The target is an HTH marR-type domain-containing protein from Leuconostoc.

Target sequence: MDKIEKLRYLTKAVDLEGEKQFAQLLSSEDITPTQNEVLKILDRYGSLSISEVGDLLICGSDNPSRVVQRLLLKNLIIKEKNGSDSRKTNLVLTELGKQTLNKTTIIENQFNHQIAQNFENTIAIDKLIDIFTKQISGSKTLQQISTREL

Starting binder sequence: SRERERELEERFRRGRPSSADIREMLKLIVDFMGDGSQDEVVEKLERASREELERFERHLELFLEFGGDALGEDDENFLNFLESILEIVDRLLA

Predicted structure:
């Protein structure tokens, strides 16, 4: 197996195994990584429609409705009427949702810290980010990442 | 439990699901499918046992017949998605 083929398999494995590890850590709060991402989006952007949440999800479900329904059932988010158009429904965090996100933020920071330790005294993270960005240039996924950086 | 699920199904069949019953049935449906893409849902359905698939079919049918109106107009895309999933389930059970 040549180095580029090995790198492709390692990149896929890191994503799959990382997702499993993060999901295991989040299970203590009874939410999934995608559910956590929705909570983070609503915390940052406030009141949003289901479609707006879907547009902001990175590599998420093509249809966010299932994730939203599961969060509604857990009372972590609620529906409210759009102030400018009462026929539209927006989503906001509940107090329980904010409390859950506070706990999962600690979990995510610990997870990210473990990843960051692998780069200590080895490679500049900015160079790796530049390489990956070039590889996915022009993709919808890169646009979603860039939007949430703002 | 399975006994609570059977009682819930019976309340739906009698045409008397409460708001809480509708929410509980919805929870069973969305938790089975998970948060993944449509392709991931289909893959899960293809791996499910016949018993799991028959149970999921019953939950979908009961919810779509008796509970769908409770979701409101802004959930039409979600209801259409559930109908497409039911069609796939029916084909897998055929």
């Amino acid at each position: 197996m040549d180095k580029i083929e090995k790198l492709r398999y390692l990149t896929k494995a890191v994503d799959l195994e990382g997702e499993k590890q993060f999901a295991q850590l989040l299970s203590s709060e009874d939410i999934t990584p995608t559910q956590n991402e929705v909570l983070k989006i609503l915390d940052r952007y406030g009141s949003l429609s289901i479609s707006e949440v879907g547009d902001l999800l990175i590599c998420g479900s093509d249809n966010p409705s299932r994730v939203v329904q599961r969060l509604l059932l857990k009372n972590l988010i609620i529906k409210e009427k759009n102030g400018s158009d009462s026929r539209k429904t927006n989503l906001v965090l509940t107090e329980l949702g904010k409390q859950t996100l506070n706990k999962t933020t600690i979990i995510e920071n610990q997870f990210n810290h473990q990843i960051a330790q692998n780069f200590e005294n080895t490679i500049a993270i900015d160079k790796l980010i530049d390489i990956f960005t070039k590889q996915i240039s022009g993709s919808k996924t890169l646009q979603q990442i860039s939007t949430r950086e703002l | 439990s399975r006994e609570r699920e059977r009682e819930l199904e019976e309340r739906f069949r009698r045409g008397r699901p409460s708001s809480a019953d509708i929410r509980e049935m919805l929870k069973l449906i969305v938790d089975f499918m998970g948060d993944g893409s449509q392709d991931e849902v289909v893959e899960k359905l293809e791996r499910a046992s016949r018993e799991e698939l028959e149970r999921f079919e019953r939950h979908l049918e009961l919810f779509l017949e008796f509970g769908g109106d409770a979701l409101g107009e802004d959930d039409e895309n979600f209801l259409n998605f559930l109908e497409s999933i039911l069609e796939i389930v029916d084909r897998l059970l055929a």

All structures and outcomes here are computed predictions, and none has been tested in the laboratory.

## Round 1: position 41

What does V41Q do to the binder? V41, in its third helix, only grazes the target's R66. The variant ranks far lower than the parent sequence, with no reliable binding pose. So faint a contact does not explain the loss, though valine may support the binder's own fold.

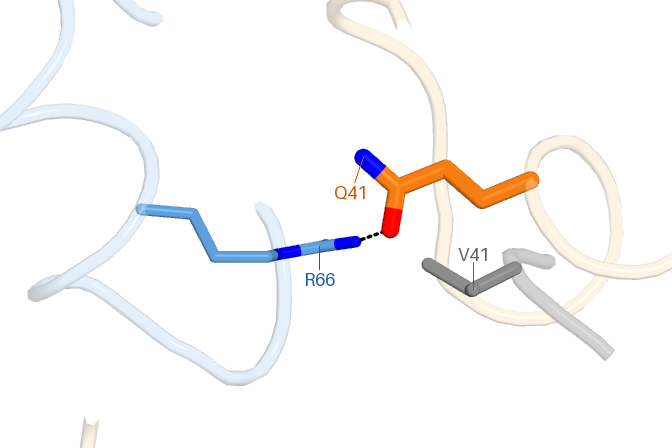
V41Q beside the target's R66, with the old side chain gray, the new one orange and target residues blue. These views use one predicted model apiece and draw its polar contacts as dashes; the text follows the consensus of the predictions, so the two can differ.

## Round 2: positions 35 and 75

How do D35P and D75E fare together? The binder's loop residue D35 hydrogen-bonds to the target's T32 and Q35, lies against V67 and forms a salt bridge with R70. D75, in another loop, hydrogen-bonds to the target's Q69 and pairs with K79. Computed binding goes down sharply, and the pose becomes uncertain. Proline removes a charge and constrains the backbone, while glutamate lengthens an acid's reach; either could be responsible.

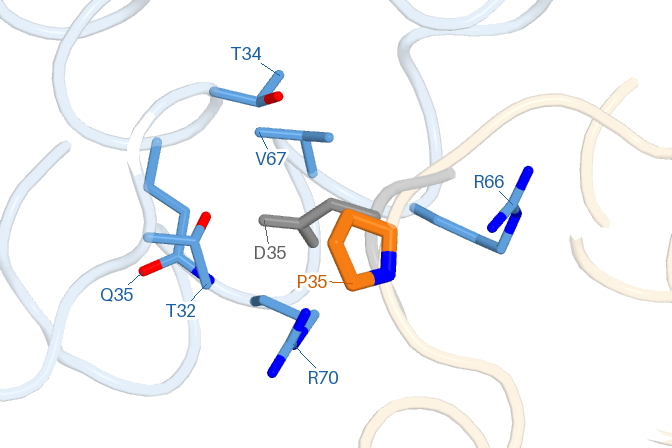
D35P overlaid on the parent pose, near the target's T32, Q35, V67 and R70.

## Round 3: positions 30 and 81

What follows from V30S with F81W? V30, in the binder's second helix, rests against the target's R70, and F81, in the fifth, against R66. The result is a large predicted loss, with no dependable placement of the binder. Serine offers less nonpolar surface and tryptophan needs more room, but their effects cannot be separated.

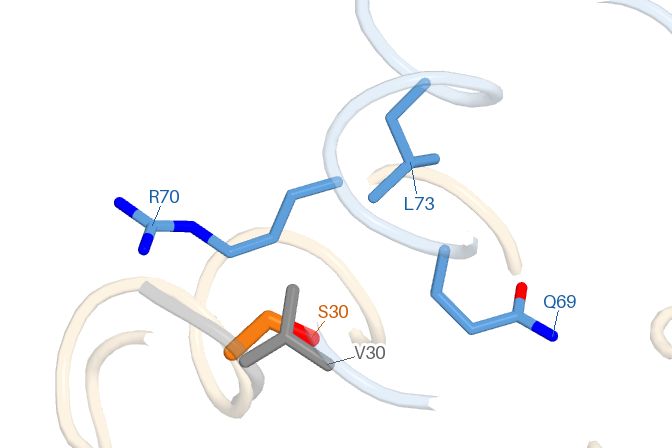
V30S overlaid on the parent pose, near the target's Q69, R70 and L73.

## Round 4: position 35

What happens with D35K alone? The binder's aspartate links the target's T32, Q35 and R70. The mutation is expected to hurt badly, and no convincing complex emerges. Lysine cannot accept the same hydrogen bonds, and its positive charge probably repels that arginine.

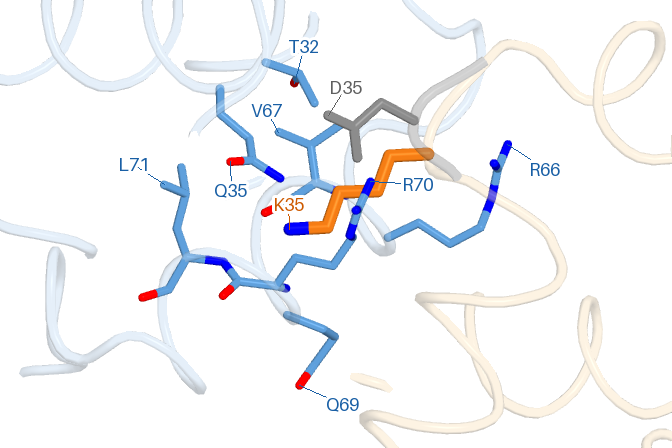
D35K overlaid on the parent pose, near the target's T32, Q35 and R70.

## Round 5: position 36

How does the binder respond to G36S? This loop glycine hydrogen-bonds to the target's R66 through its backbone. The variant ranks about level with the parent sequence, which is kept. Serine preserves the bond, presumably because it needs no particular side chain. A backbone hydrogen bond also appears between the binder's Q38 and the target's D62, without a clear predicted benefit.

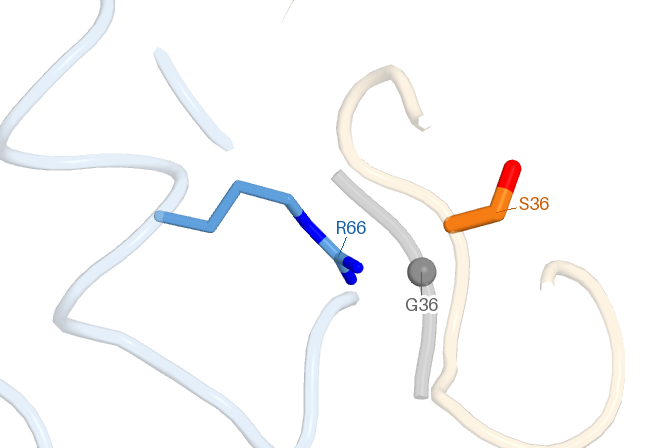
G36S beside the target's R66.

## Round 6: position 33

What is the effect of M33R? M33, in the binder's second helix, leans on the target's R66. The variant underperforms in silico, and its pose is unreliable. Methionine can cover the hydrocarbon stem of an arginine, whereas a second arginine may bring like charges too close.

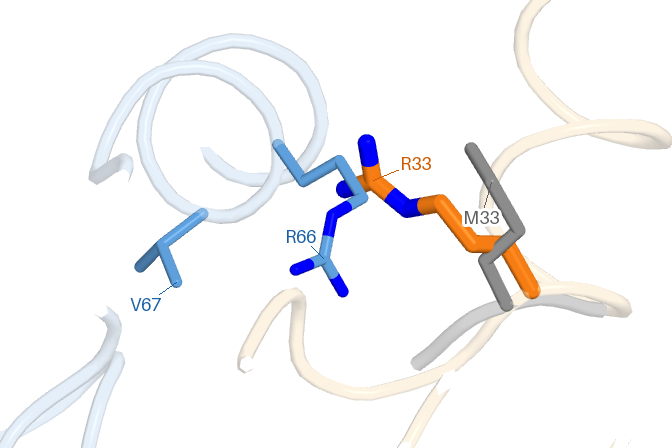
M33R overlaid on the parent pose, near the target's R66 and V67.

## Round 7: position 35

Where does D35A leave the design? The binder's D35 supplies hydrogen bonds to the target's T32 and Q35 and a salt bridge to R70. Computed binding falls steeply, leaving no trustworthy pose. Alanine adds neither bulk nor positive charge, so losing the carboxylate seems damaging in itself, here and probably in D35K too.

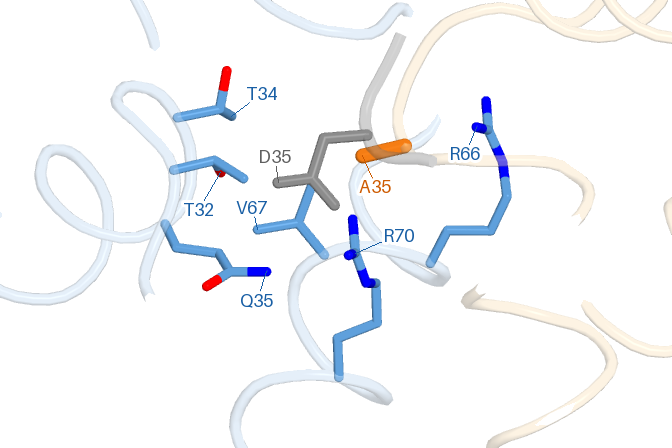
D35A overlaid on the parent pose, near the target's T32, Q35 and R70.

## Round 8: positions 27 and 41

What comes of combining K27R and V41A? K27, in the binder's second helix, touches the target's L73, while V41 just brushes R66. This pair ranks much lower, and the binder finds no clear position. The contacts offer little explanation. Both replacements of V41 accompany large predicted losses, but K27R may contribute here.

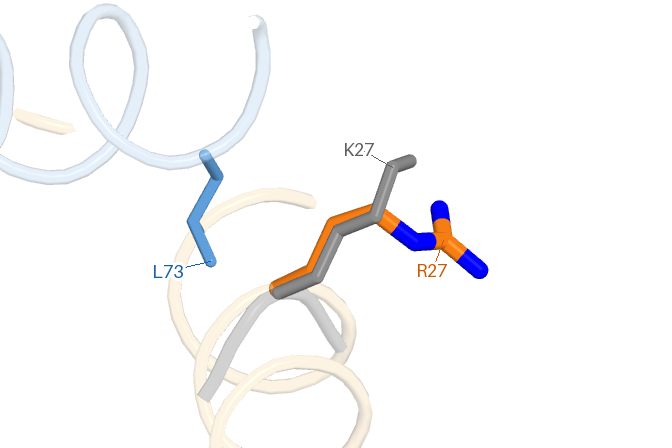
K27R overlaid on the parent pose, near the target's L73.

## Round 9: position 26

What does L26F change? L26, in the binder's second helix, makes a nonpolar contact with the target's L73. A large predicted loss follows, with the binding geometry in doubt. Phenylalanine is also hydrophobic, so the likely problem is the size and shape of its rigid ring.

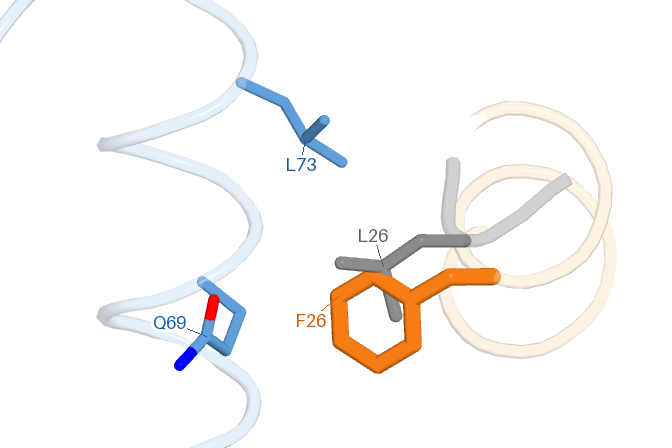
L26F beside the target's Q69 and L73.

## Round 10: positions 30 and 35

How does V30L perform alongside D35Y? The binder's V30 and D35 both meet the target's R70, through packing and charge respectively. The variant underperforms by a wide margin in silico and lacks a credible pose. Removing the aspartate could account for this, as in round 7, so leucine's own effect remains unknown.

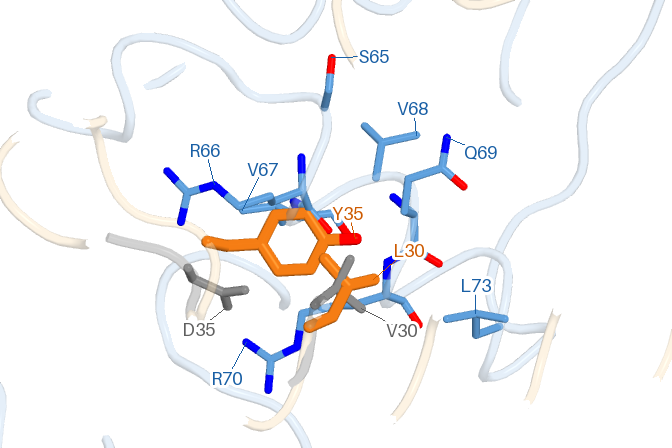
D35Y and V30L overlaid on the parent pose, near the target's R66, V67, R70 and L73.

## Round 11: positions 33 and 36

What about M33Q with G36I? The binder's M33 sits against the target's R66, and G36 bonds to it through the backbone. Together the mutations are expected to hurt considerably, and no firm pose results. Glutamine makes the packing surface more polar, and branched isoleucine may distort a loop that tolerates serine. Neither is tested alone.

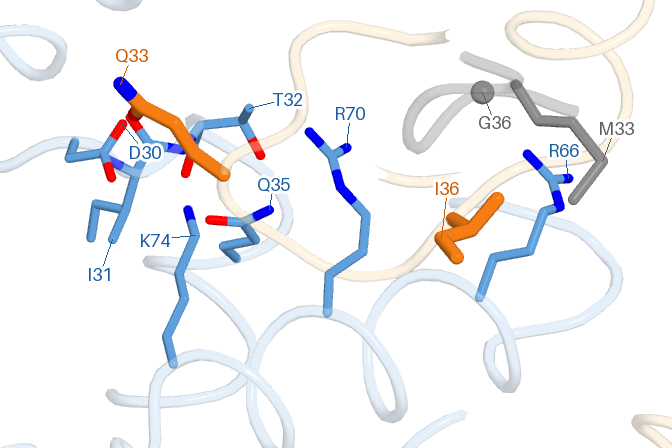
G36I and M33Q overlaid on the parent pose, near the target's T32, Q35, R66 and R70.

## Round 12: positions 53 and 81

What do L53K and F81E bring? L53, in the binder's fourth helix, has no lasting contact with the target, while F81 lies against the target's R66. The pair gives a large predicted gain and is carried forward as the new parent sequence. E81 forms a salt bridge with R66, and K53 still makes no persistent contact. Matching the arginine's charge is a plausible cause, although L53K may contribute through the binder's fold.

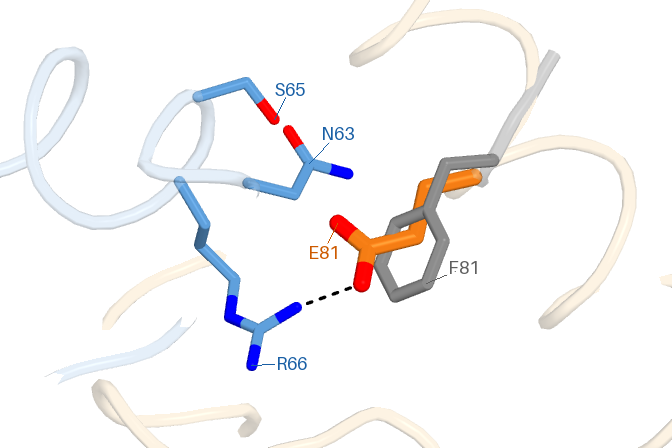
F81E beside the target's N63, S65 and R66.

## Round 13: position 26

How does L26Y compare with the updated parent sequence? The binder's leucine nestles against the target's L73. Computed binding drops a long way, and the complex is poorly defined. Tyrosine and phenylalanine fare alike, suggesting that an aromatic ring fits badly here, with or without a hydroxyl.

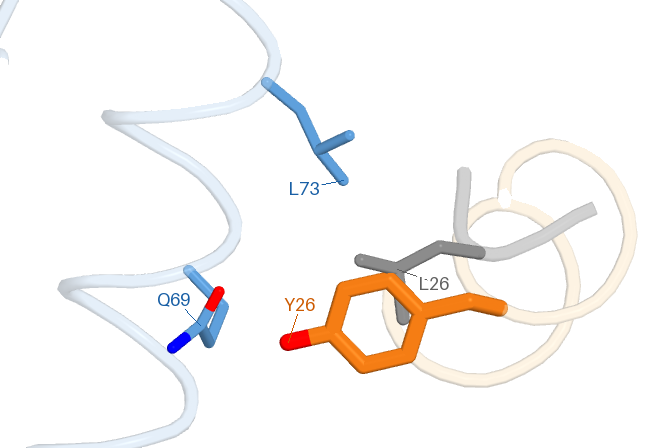
L26Y beside the target's Q69 and L73.

## Round 14: position 90

What results from D90R? D90, in the binder's fifth helix, makes no sustained contact with the target. The variant ranks higher and becomes the parent sequence, retaining L53K and F81E. R90 has no regular target partner either, and the binder's D74 loses its hydrogen bond to the target's T89. These contacts do not explain the predicted gain, which might reflect a better charge balance on this acidic binder.

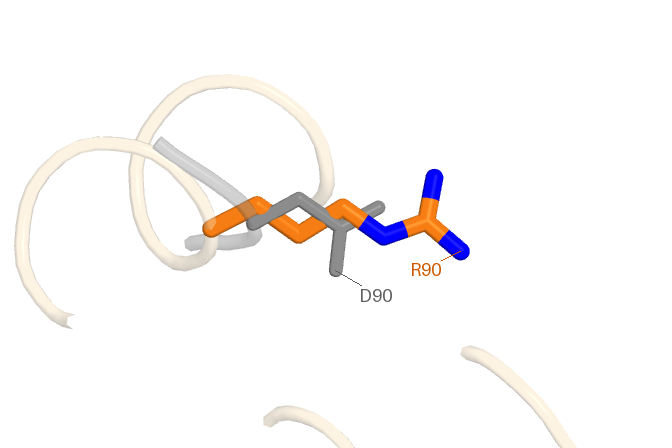
D90R, with no target residue close enough to be drawn.

## Round 15: positions 30 and 35

What happens when V30K joins D35Q? The binder's V30 now touches the target's R66 and R70, and D35 still engages T32, Q35, V67 and R70. The combination ranks far lower, without a well-supported pose, and is dropped. Glutamine can hydrogen-bond but cannot form the salt bridge, and lysine adds positive charge near the arginines. Either or both may matter.

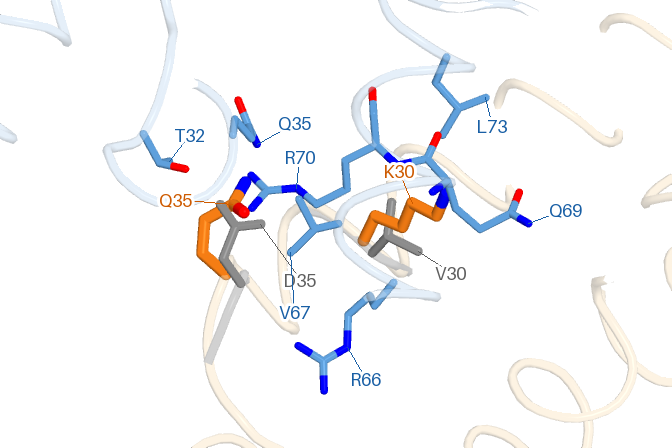
D35Q and V30K overlaid on the parent pose, near the target's T32, Q35, R66 and R70.

## What the predictions favor

The best design comes from round 14 and carries L53K, F81E and D90R. It far outperforms the starting binder in silico, with a confidently modelled interface.

Final binder sequence: SRERERELEERFRRGRPSSADIREMLKLIVDFMGDGSQDEVVEKLERASREEKERFERHLELFLEFGGDALGEDDENFLNELESILEIVRRLLA

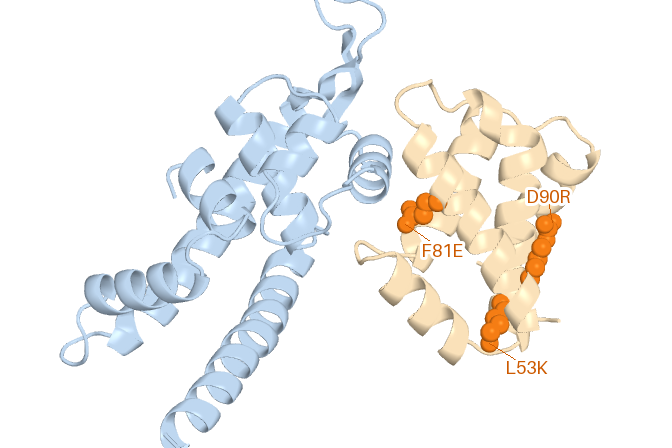
The final complex, with the target pale blue, the binder pale orange and side chains that differ from the start as orange spheres.

The predictions favor acidic side chains facing the target's positive charges. The binder's D31 and D35 pair with the target's R70, E81 with R66, and D74 and D75 with K79. Aspartate at binder position 35, which also hydrogen-bonds to the target's T32 and Q35, has the strongest support, since every variant replacing it ranks far lower. The case for E81 rests on a double mutation.

Nonpolar packing and backbone bonds complete the modelled interface. The binder's L26 and the stem of R23 meet the target's L73, V30 covers R66 and R70, M33 lies on R66, and F78 on R66 and Q69. The backbones of the binder's G34 and G36 bond to the target's R66, and position 36 accepts glycine or serine.

On the binder, the predictions argue against aromatic rings at 26, arginine at 33 and any loss of the aspartate at 35. Valine is the safer choice at 41 despite its faint contact, and at 30, although that position is only ever changed alongside another.